The binder covers a largely hydrophobic face of the β-strands in a Nif11 domain/cupin protein from Prosthecochloris, along with a loop rich in glycine and alanine at its edge. It is a minibinder of 73 residues, folded into three helices. All structures and binding effects described here come from computation, not from laboratory measurement.

Target sequence: MANVPTEEVAEVLGASVGAAGVRIERIVSPLGHSSPDEGWYDQDEAEWVTVLQGSAGLVYDDGREVVLKEGEYVTIRPHERHRVAWTDKERVTVWLAVFWREGVTGCG

Starting binder sequence: MIEEYLERLRRAAISLFKNYESGDESALEEFEEAAKDLIEKLDGPNEEEFDRFVSAITEDFREFLRKYARRRQ

This is the structural model for those sequences.
């Protein structure tokens, strides 16, 4: 059913079917990638993402920007709208992302 | 609580990227163990899905690292 995106490649490395529904993805952004201009990611899951190679800037819908260099990470709360503003222009950016549902484990 | 598992996974992934050329299988094993522990902490094991997950990570990272190493000169 789902197709791999044509600009950015995300490979689901594994997923669990329990209450938290853990999903781990390896994501590769091409050189100088940015999210489509029309949309914000707005997701039910909490997300933790780290940059393993390259660099990126994330922006939130309030204008806040977070810059991630190699080894740095951020946690994005459920429904915290965000998008990728830019990625490294000299090396492809490799991300490791973990998604999970909060609240189903008894934590708010 | 989950932060400890995420940090372990992060450090393991970084180490895997830094040390792949040394032939050190322990970096890959640590990454796999950290991923398994994180999933178990949050959701418990799914043995069928879990086995495929471990294999996919191993194959994907090895192939990516081989390609990346050739371009690091």
């Amino acid at each position: 059913m789902a197709n791999v995106p044509t600009e950015e490649v995300a490979e689901v490395l594994g997923a669990s079917v329990g209450a938290a529904g853990v999903r781990i993805e390896r994501i590769v952004s091409p050189l100088g990638h940015s999210s489509p201009d029309e949309g914000w990611y707005d997701q039910d899951e909490a997300e933790w993402v780290t940059v393993l190679q390259g660099s990126a800037g994330l922006v939130y819908d309030d204008g806040r920007e977070v810059v991630l260099k190699e080894g740095e990470y951020v946690t994005i709360r459920p429904h915290e709208r965000h998008r990728v503003a830019w990625t490294d222009k000299e090396r492809v950016t490799v991300w490791l992302a973990v998604f999970w549902r909060e609240g189903v484990t008894g934590c708010g | 609580m989950i932060e400890e598992y995420l940090e372990r996974l992060r450090r393991a992934a970084i180490s895997l990227f830094k040390n792949y050329e040394s032939g050190d299988e322990s970096a890959l094993e640590e990454f796999e163990e950290a991923a398994k522990d994180l999933i178990e902490k949050l959701d418990g094991p799914n043995e069928e899905e879990f086995d495929r997950f471990v294999s996919a990570i191993t194959e994907d990272f090895r192939e990516f690292l081989r390609k990346y190493a050739r371009r690091r000169q």

At the outset, helix 1 of the binder lies across the target's Trp48, Leu52, Tyr73 and Val98. Helix 2 reaches the target's Val22 and the loop around Gly18, while helix 3 covers its Leu13, Ile24, Arg26 and Val94. Each variant carries several edits and is compared with the parent, the best design up to that point.

The interaction between the target and the L6F, K18R, A56E variant is predicted to be essentially unaffected, so the parent stays. In helix 1, Phe6 keeps leucine's contacts with the target's Trp48 and Val98 and adds Trp100, but the binder's Ile2 gives up that same tryptophan, perhaps an even trade. The binder's Arg18 finds no steady partner, and its Glu56 only grazes the target's Leu13.

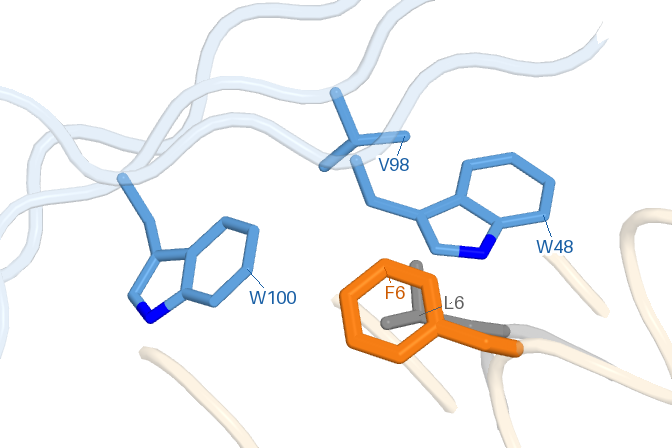
L6F beside the target's Trp48, Val98 and Trp100, with the old side chain in gray, the new one in orange and target residues in blue. These views use one predicted model apiece and draw its polar contacts as dashes; a bond that most other predictions lack is treated as absent in the text.

Following L6G and F53M, the modelled complex is less stable, and both edits are dropped. Glycine has no side chain to cover the target's Trp48 and Val98. In helix 3, Met53 touches the target's Gly14 and Ala15 but lacks phenylalanine's contacts with Leu13 and Ile24. Either loss of hydrophobic packing could be responsible.

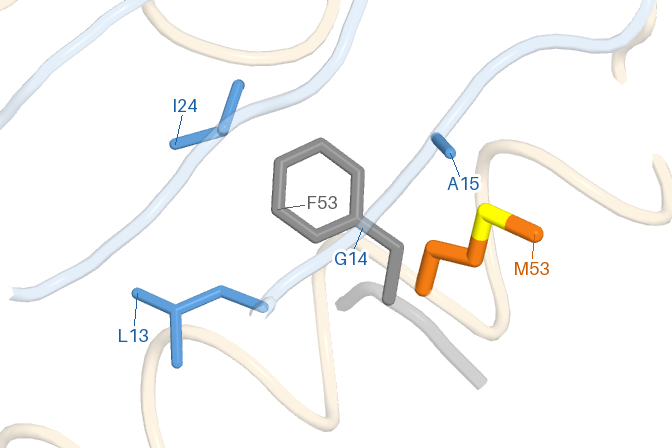
F53M with the target's Leu13, Gly14, Ala15 and Ile24.

Probably, L6F, A35L and D60K leave the binder holding the target more tightly, and this prediction makes the variant the parent. Phe6 again reaches the target's Trp100, and Leu35 in helix 2 meets its Ile24, which alanine did not. Lys60 gives up a salt bridge to the target's Arg26 and lies against Leu13 instead. Wider nonpolar contact may explain the gain, though no single edit can take the credit.

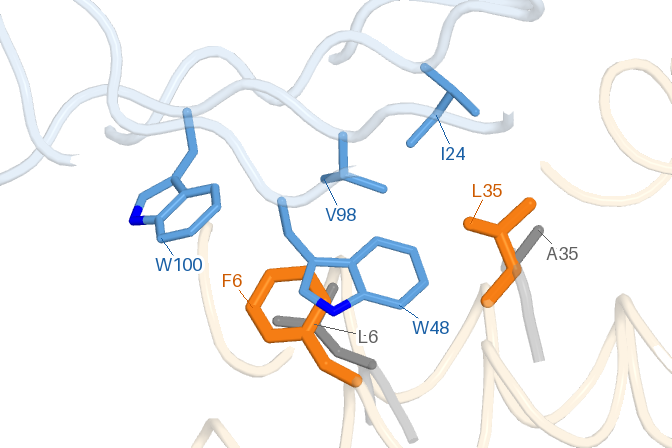
L6F and A35L with the target's Ile24, Trp48, Val98 and Trp100.

Together, L9F, D43A and A56E in the binder are expected to leave affinity intact, and the parent stands. Phe9 settles against the target's Trp48, Leu96 and Val98, which leucine only brushes in the parent. At the end of helix 2, Ala43 forfeits aspartate's hydrogen bonds to the target's Ser16 and loop backbone. These effects may cancel, while Glu56 makes little contact.

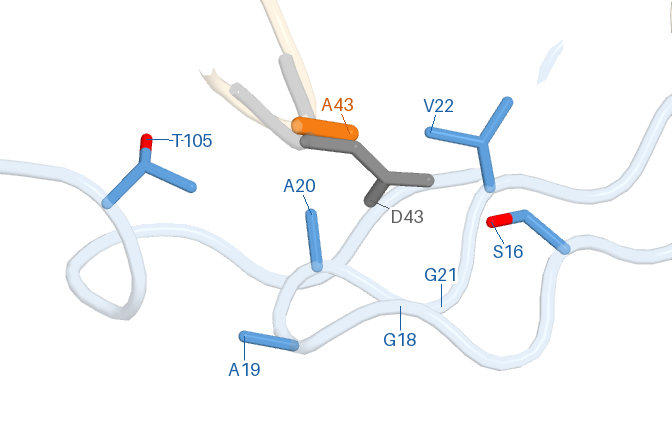
D43A with the target's Ser16, Gly18 through Val22, and Thr105.

The interaction between the target and the M1S, D43A, I57V variant is predicted to benefit, and all three edits are carried forward. Ser1 has no steady contact, and Val57 retains the target's Leu13 and Ile24. Ala43 again sheds the hydrogen bonds, but now the target's Val17 nestles against the binder's Glu49, Phe50 and Phe53. Burying that valine may be the advantage, although D43A brought no net gain with its previous companions.

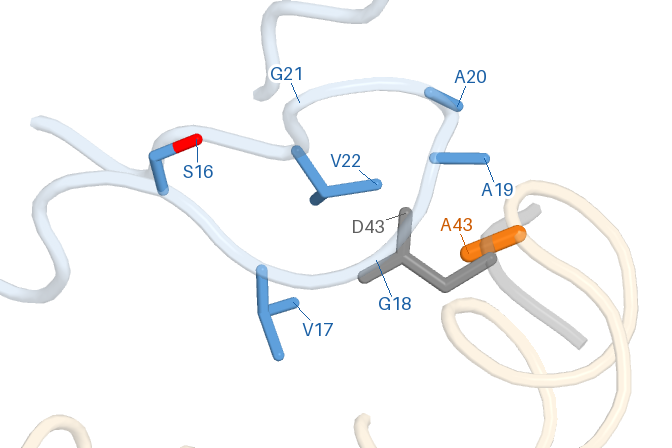
D43A with the target's loop from Ser16 to Val22.

Following I14L, F50I and A56E, the computed complex is more stable, making this the new parent. Leu14 touches the target's Leu52 and Gly71 as isoleucine did, Ile50 loosens contact with Val17, and Glu56 merely skims Leu13. These contacts do little to explain the result. Indirect changes may matter: the binder's Leu35 regains a lapsed contact with the target's Ile24, and its Glu49 hydrogen-bonds to the backbone of the target's Gly18.

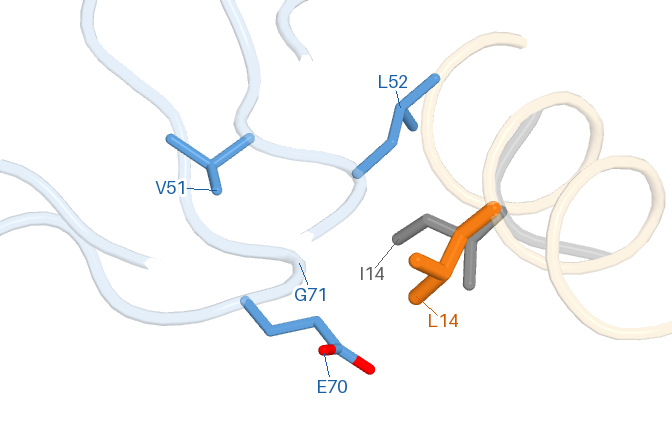
I14L with the target's Val51, Leu52, Glu70 and Gly71.

F6D, K60A and F64P are predicted to leave the binder holding the target far less tightly, and they are discarded. The pose shifts. Asp6 hydrogen-bonds to the target's Trp48 but abandons Val98 and Trp100. Pro64 loses the target's Arg26, Val28 and Val94, while Ala60 still touches Leu13. Two aromatic contacts vanish at once, and proline, lacking a backbone NH, may also disturb helix 3.

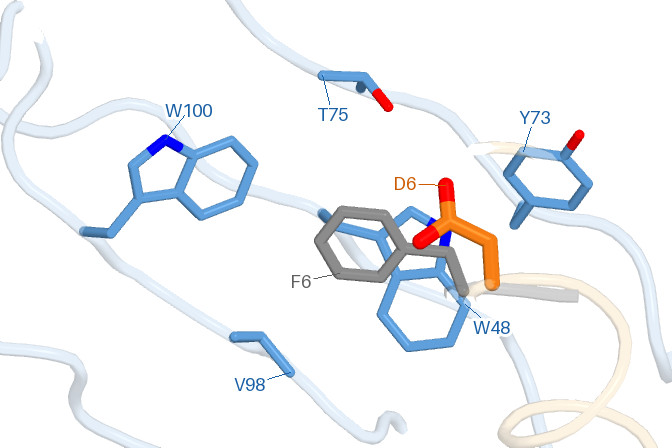
F6D with the target's Trp48, Tyr73, Thr75, Val98 and Trp100.

L35Y, L42M and E56D in the binder are expected to lower affinity sharply, so none is kept. Tyr35 still meets the target's Ile24, Met42 still meets Val22 and Trp100, and Asp56 stays peripheral. Elsewhere, the binder's Phe53 loses the target's Ile24, and its Glu49 loses the bond to the loop. Crowding by tyrosine is conceivable, but the contacts hardly account for so large a drop.

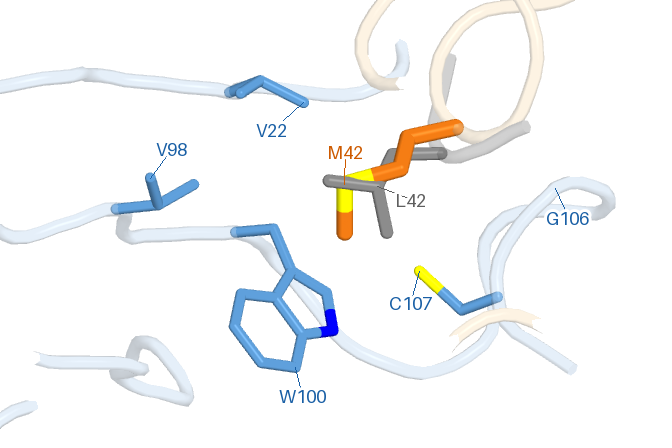
L42M with the target's Val22, Val98, Trp100, Gly106 and Cys107.

The interaction between the target and the A13S, L14V, L35V variant is modelled as about the same, leaving the parent in place. Ser13, like alanine, only brushes the target's Leu52 and Leu96. The shorter Val14 draws back from the target's Leu52 and Gly71, and Val35 from Ile24. A salt bridge from the binder's Lys18 to the target's Glu70 also disappears, while the binder's Lys60 gains a hydrogen bond to the target's Val12 backbone. The weakened contacts seem individually unimportant.

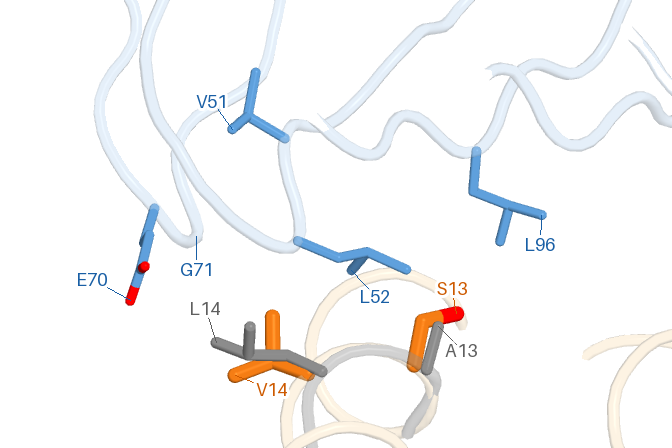
L14V and A13S with the target's Val51, Leu52, Glu70, Gly71 and Leu96.

Following R10Y, F17L and E49M, the predicted complex is much less stable, and the edits are set aside. Tyr10 preserves arginine's contact with the target's Trp48 and its hydrogen bond to the Gly71 backbone, but loses Tyr73. Leu17 keeps the target's Leu52 while losing Gln53 and Val94. Met49 lets go of the target's loop altogether. The cost could be spread across all three sites.

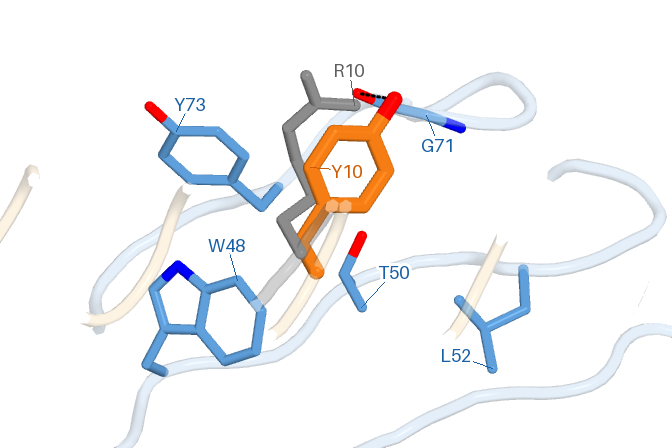
R10Y with the target's Trp48, Thr50, Leu52, Gly71 and Tyr73.

By prediction, F17L and V57L leave the binder attached less tightly, so the parent is retained. Leu57 touches the target's Leu13 and Ile24 just as valine does, whereas Leu17 again falls short of Gln53 and Val94. The missing ring is the likelier cause, since both variants with F17L fare worse, though neither isolates it.

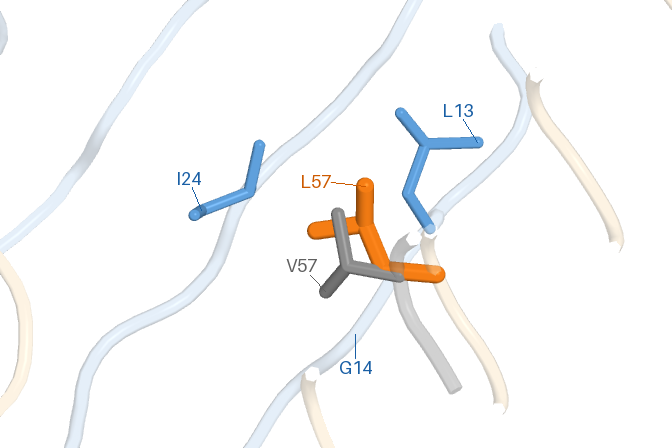
V57L with the target's Leu13, Gly14 and Ile24.

I39V and E56F in the binder are expected to leave affinity roughly where it is, and neither is adopted. Val39 in helix 2 withdraws from the target's Val17 and Val22, while Phe56 makes firmer contact with Leu13. The binder's Lys60 also gains a salt bridge to the target's Glu11. Gains along helix 3 may offset the looser fit of helix 2.

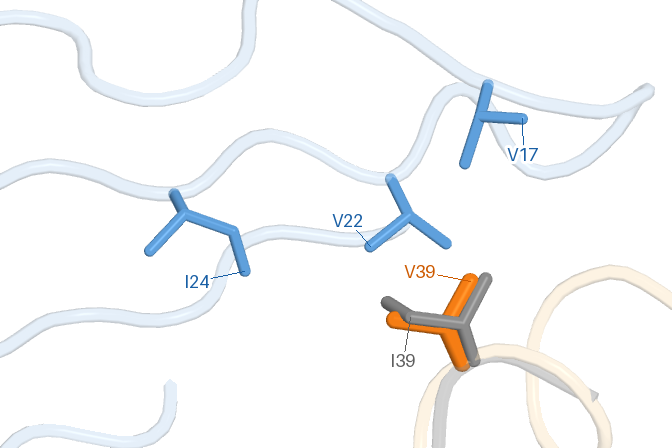
I39V with the target's Val17, Val22 and Ile24.

The interaction between the target and the K18R, P45A variant is predicted to improve, and it becomes the parent. Arg18 maintains lysine's salt bridge to the target's Glu70. Ala45, in the loop after helix 2, only lightly touches the target's Val17 and Gly18. Nearby, however, new backbone-to-backbone hydrogen bonds join the binder's Ala43 to the target's Ala19 and Ala20, and the binder's Gly44 to that Ala19, while the binder's Glu49 disengages. Removing proline plausibly frees the two loops to pair.

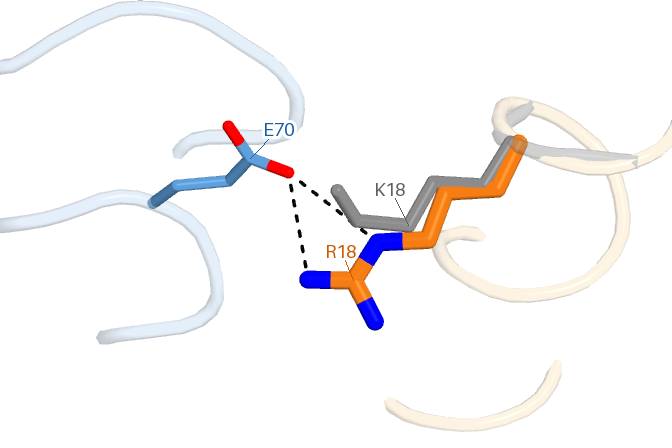
K18R with the target's Glu70.

Following K60P and Y68E, the modelled complex is about equally stable, and the parent is unchanged. Pro60 still rests on the target's Leu13. Glu68 loses tyrosine's hydrogen bond to the target's Gln53 and its packing against Val92 and Val94. This far end of helix 3 apparently contributes less than its contacts suggest.

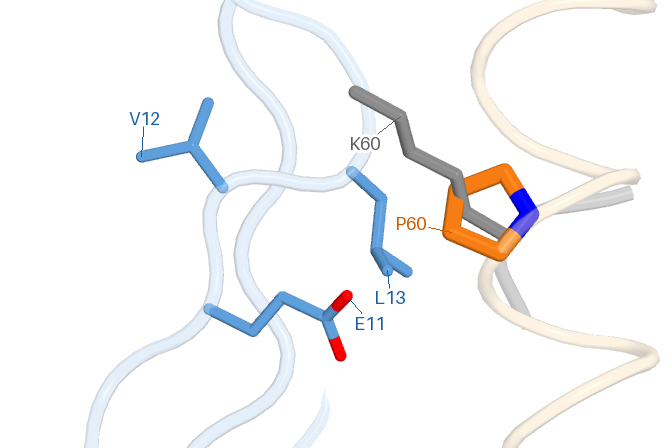
K60P with the target's Glu11, Val12 and Leu13.

F31I, F53Y and F64R probably leave the binder less tightly bound in the model, and they are not kept. Ile31 loses a faint contact with the target's Leu96. Tyr53 adds hydrogen bonds to the backbone of the target's Gly14, Ala15 and Val22. Arg64 forms a salt bridge with the target's Glu11, but sits near the like-charged Arg26 and leaves Val28 and Val94. The new polar bonds may not repay the lost packing and the cost of shedding water.

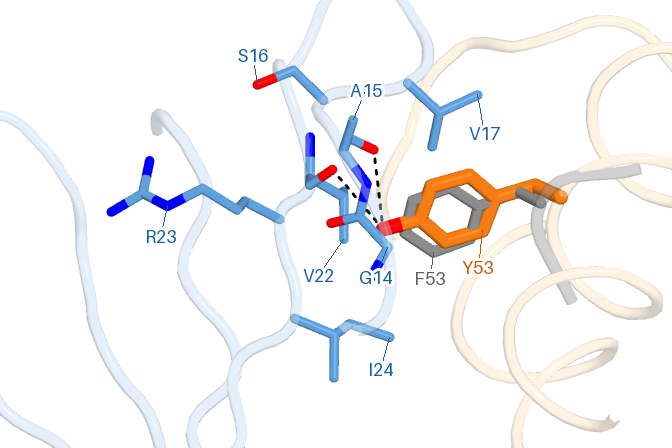
F53Y with the target's Gly14 through Val17 and Val22 through Ile24.

A13T, F31L and F64Q in the binder are expected to lower affinity, so the parent remains. Thr13 fits more closely against the target's Leu52 and Leu96, while Leu31 makes no steady contact. Gln64 keeps the target's Arg26 but loses Val28 and Val94. Because glutamine is neutral, uncovering these valines is a better shared explanation than charge repulsion, although this variant and the previous one both also remove the binder's Phe31.

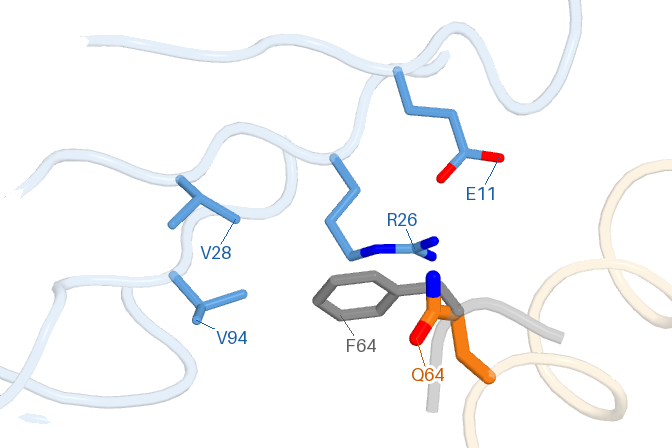
F64Q with the target's Glu11, Arg26, Val28 and Val94.

The interaction between the target and the L35I, L42D, E56K variant is predicted to suffer, and the edits are dropped. Ile35 gains firmer contact with the target's Ile24, and Lys56 remains marginal. Asp42 leaves leucine's place against the target's Val22 and Trp100 to hydrogen-bond with Ser16 and the backbone of Gly18 and Ala19. The binder's Ala43 loses its backbone bonds to that loop, so aspartate seems to sacrifice both hydrophobic packing and part of the loop pairing.

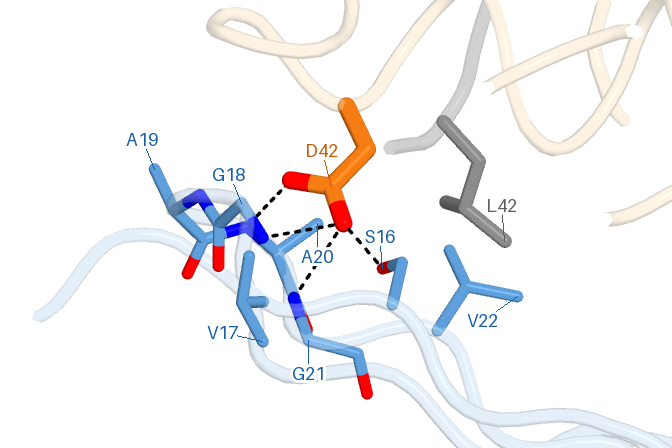
L42D with the target's Ser16 through Val22, the old binder being laid onto the new pose.

The best design is therefore the K18R, P45A variant, which also inherits M1S, L6F, I14L, A35L, D43A, F50I, A56E, I57V and D60K. It is predicted to bind far better than the starting design, with a confidently modelled interface.

Final binder sequence: SIEEYFERLRRAALSLFRNYESGDESALEEFEEALKDLIEKLAGANEEEIDRFVSEVTEKFREFLRKYARRRQ

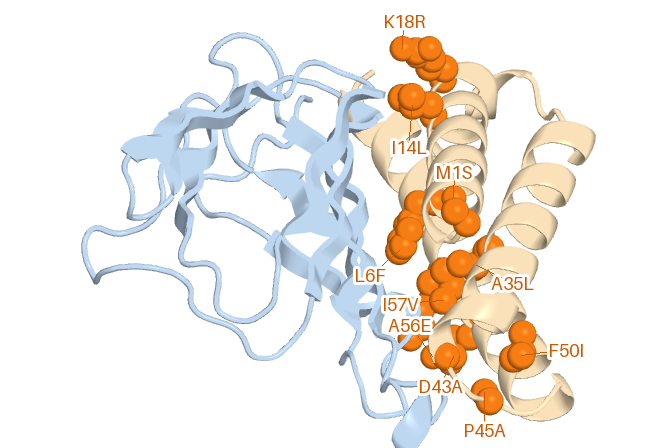
The whole final complex, with the target in pale blue, the binder in pale orange and side chains that differ from the start as orange spheres.

The predictions favor broad hydrophobic coverage of this target, with the caveat that every edit was tried in company. Binder position 6 suits phenylalanine or leucine over the target's Trp48 and Val98. Phenylalanine is preferred at binder position 17 against the target's Leu52 and Val94, at 53 against its Val17 and Ile24, and at 64 against its Val28 and Val94. The binder's Leu42 is best left on the target's Val22 and Trp100, and its Arg10 beside the target's Trp48 and Tyr73.

At the target's loop, the predictions favor alanine at binder positions 43 and 45, where small side chains appear to let the backbones pair. Binder position 56 tolerates varied side chains, as does 60, and 68 can do without its ring. The changes to avoid are those that shrink the central hydrophobic side chains or make them polar, even when the replacement offers a new hydrogen bond or salt bridge.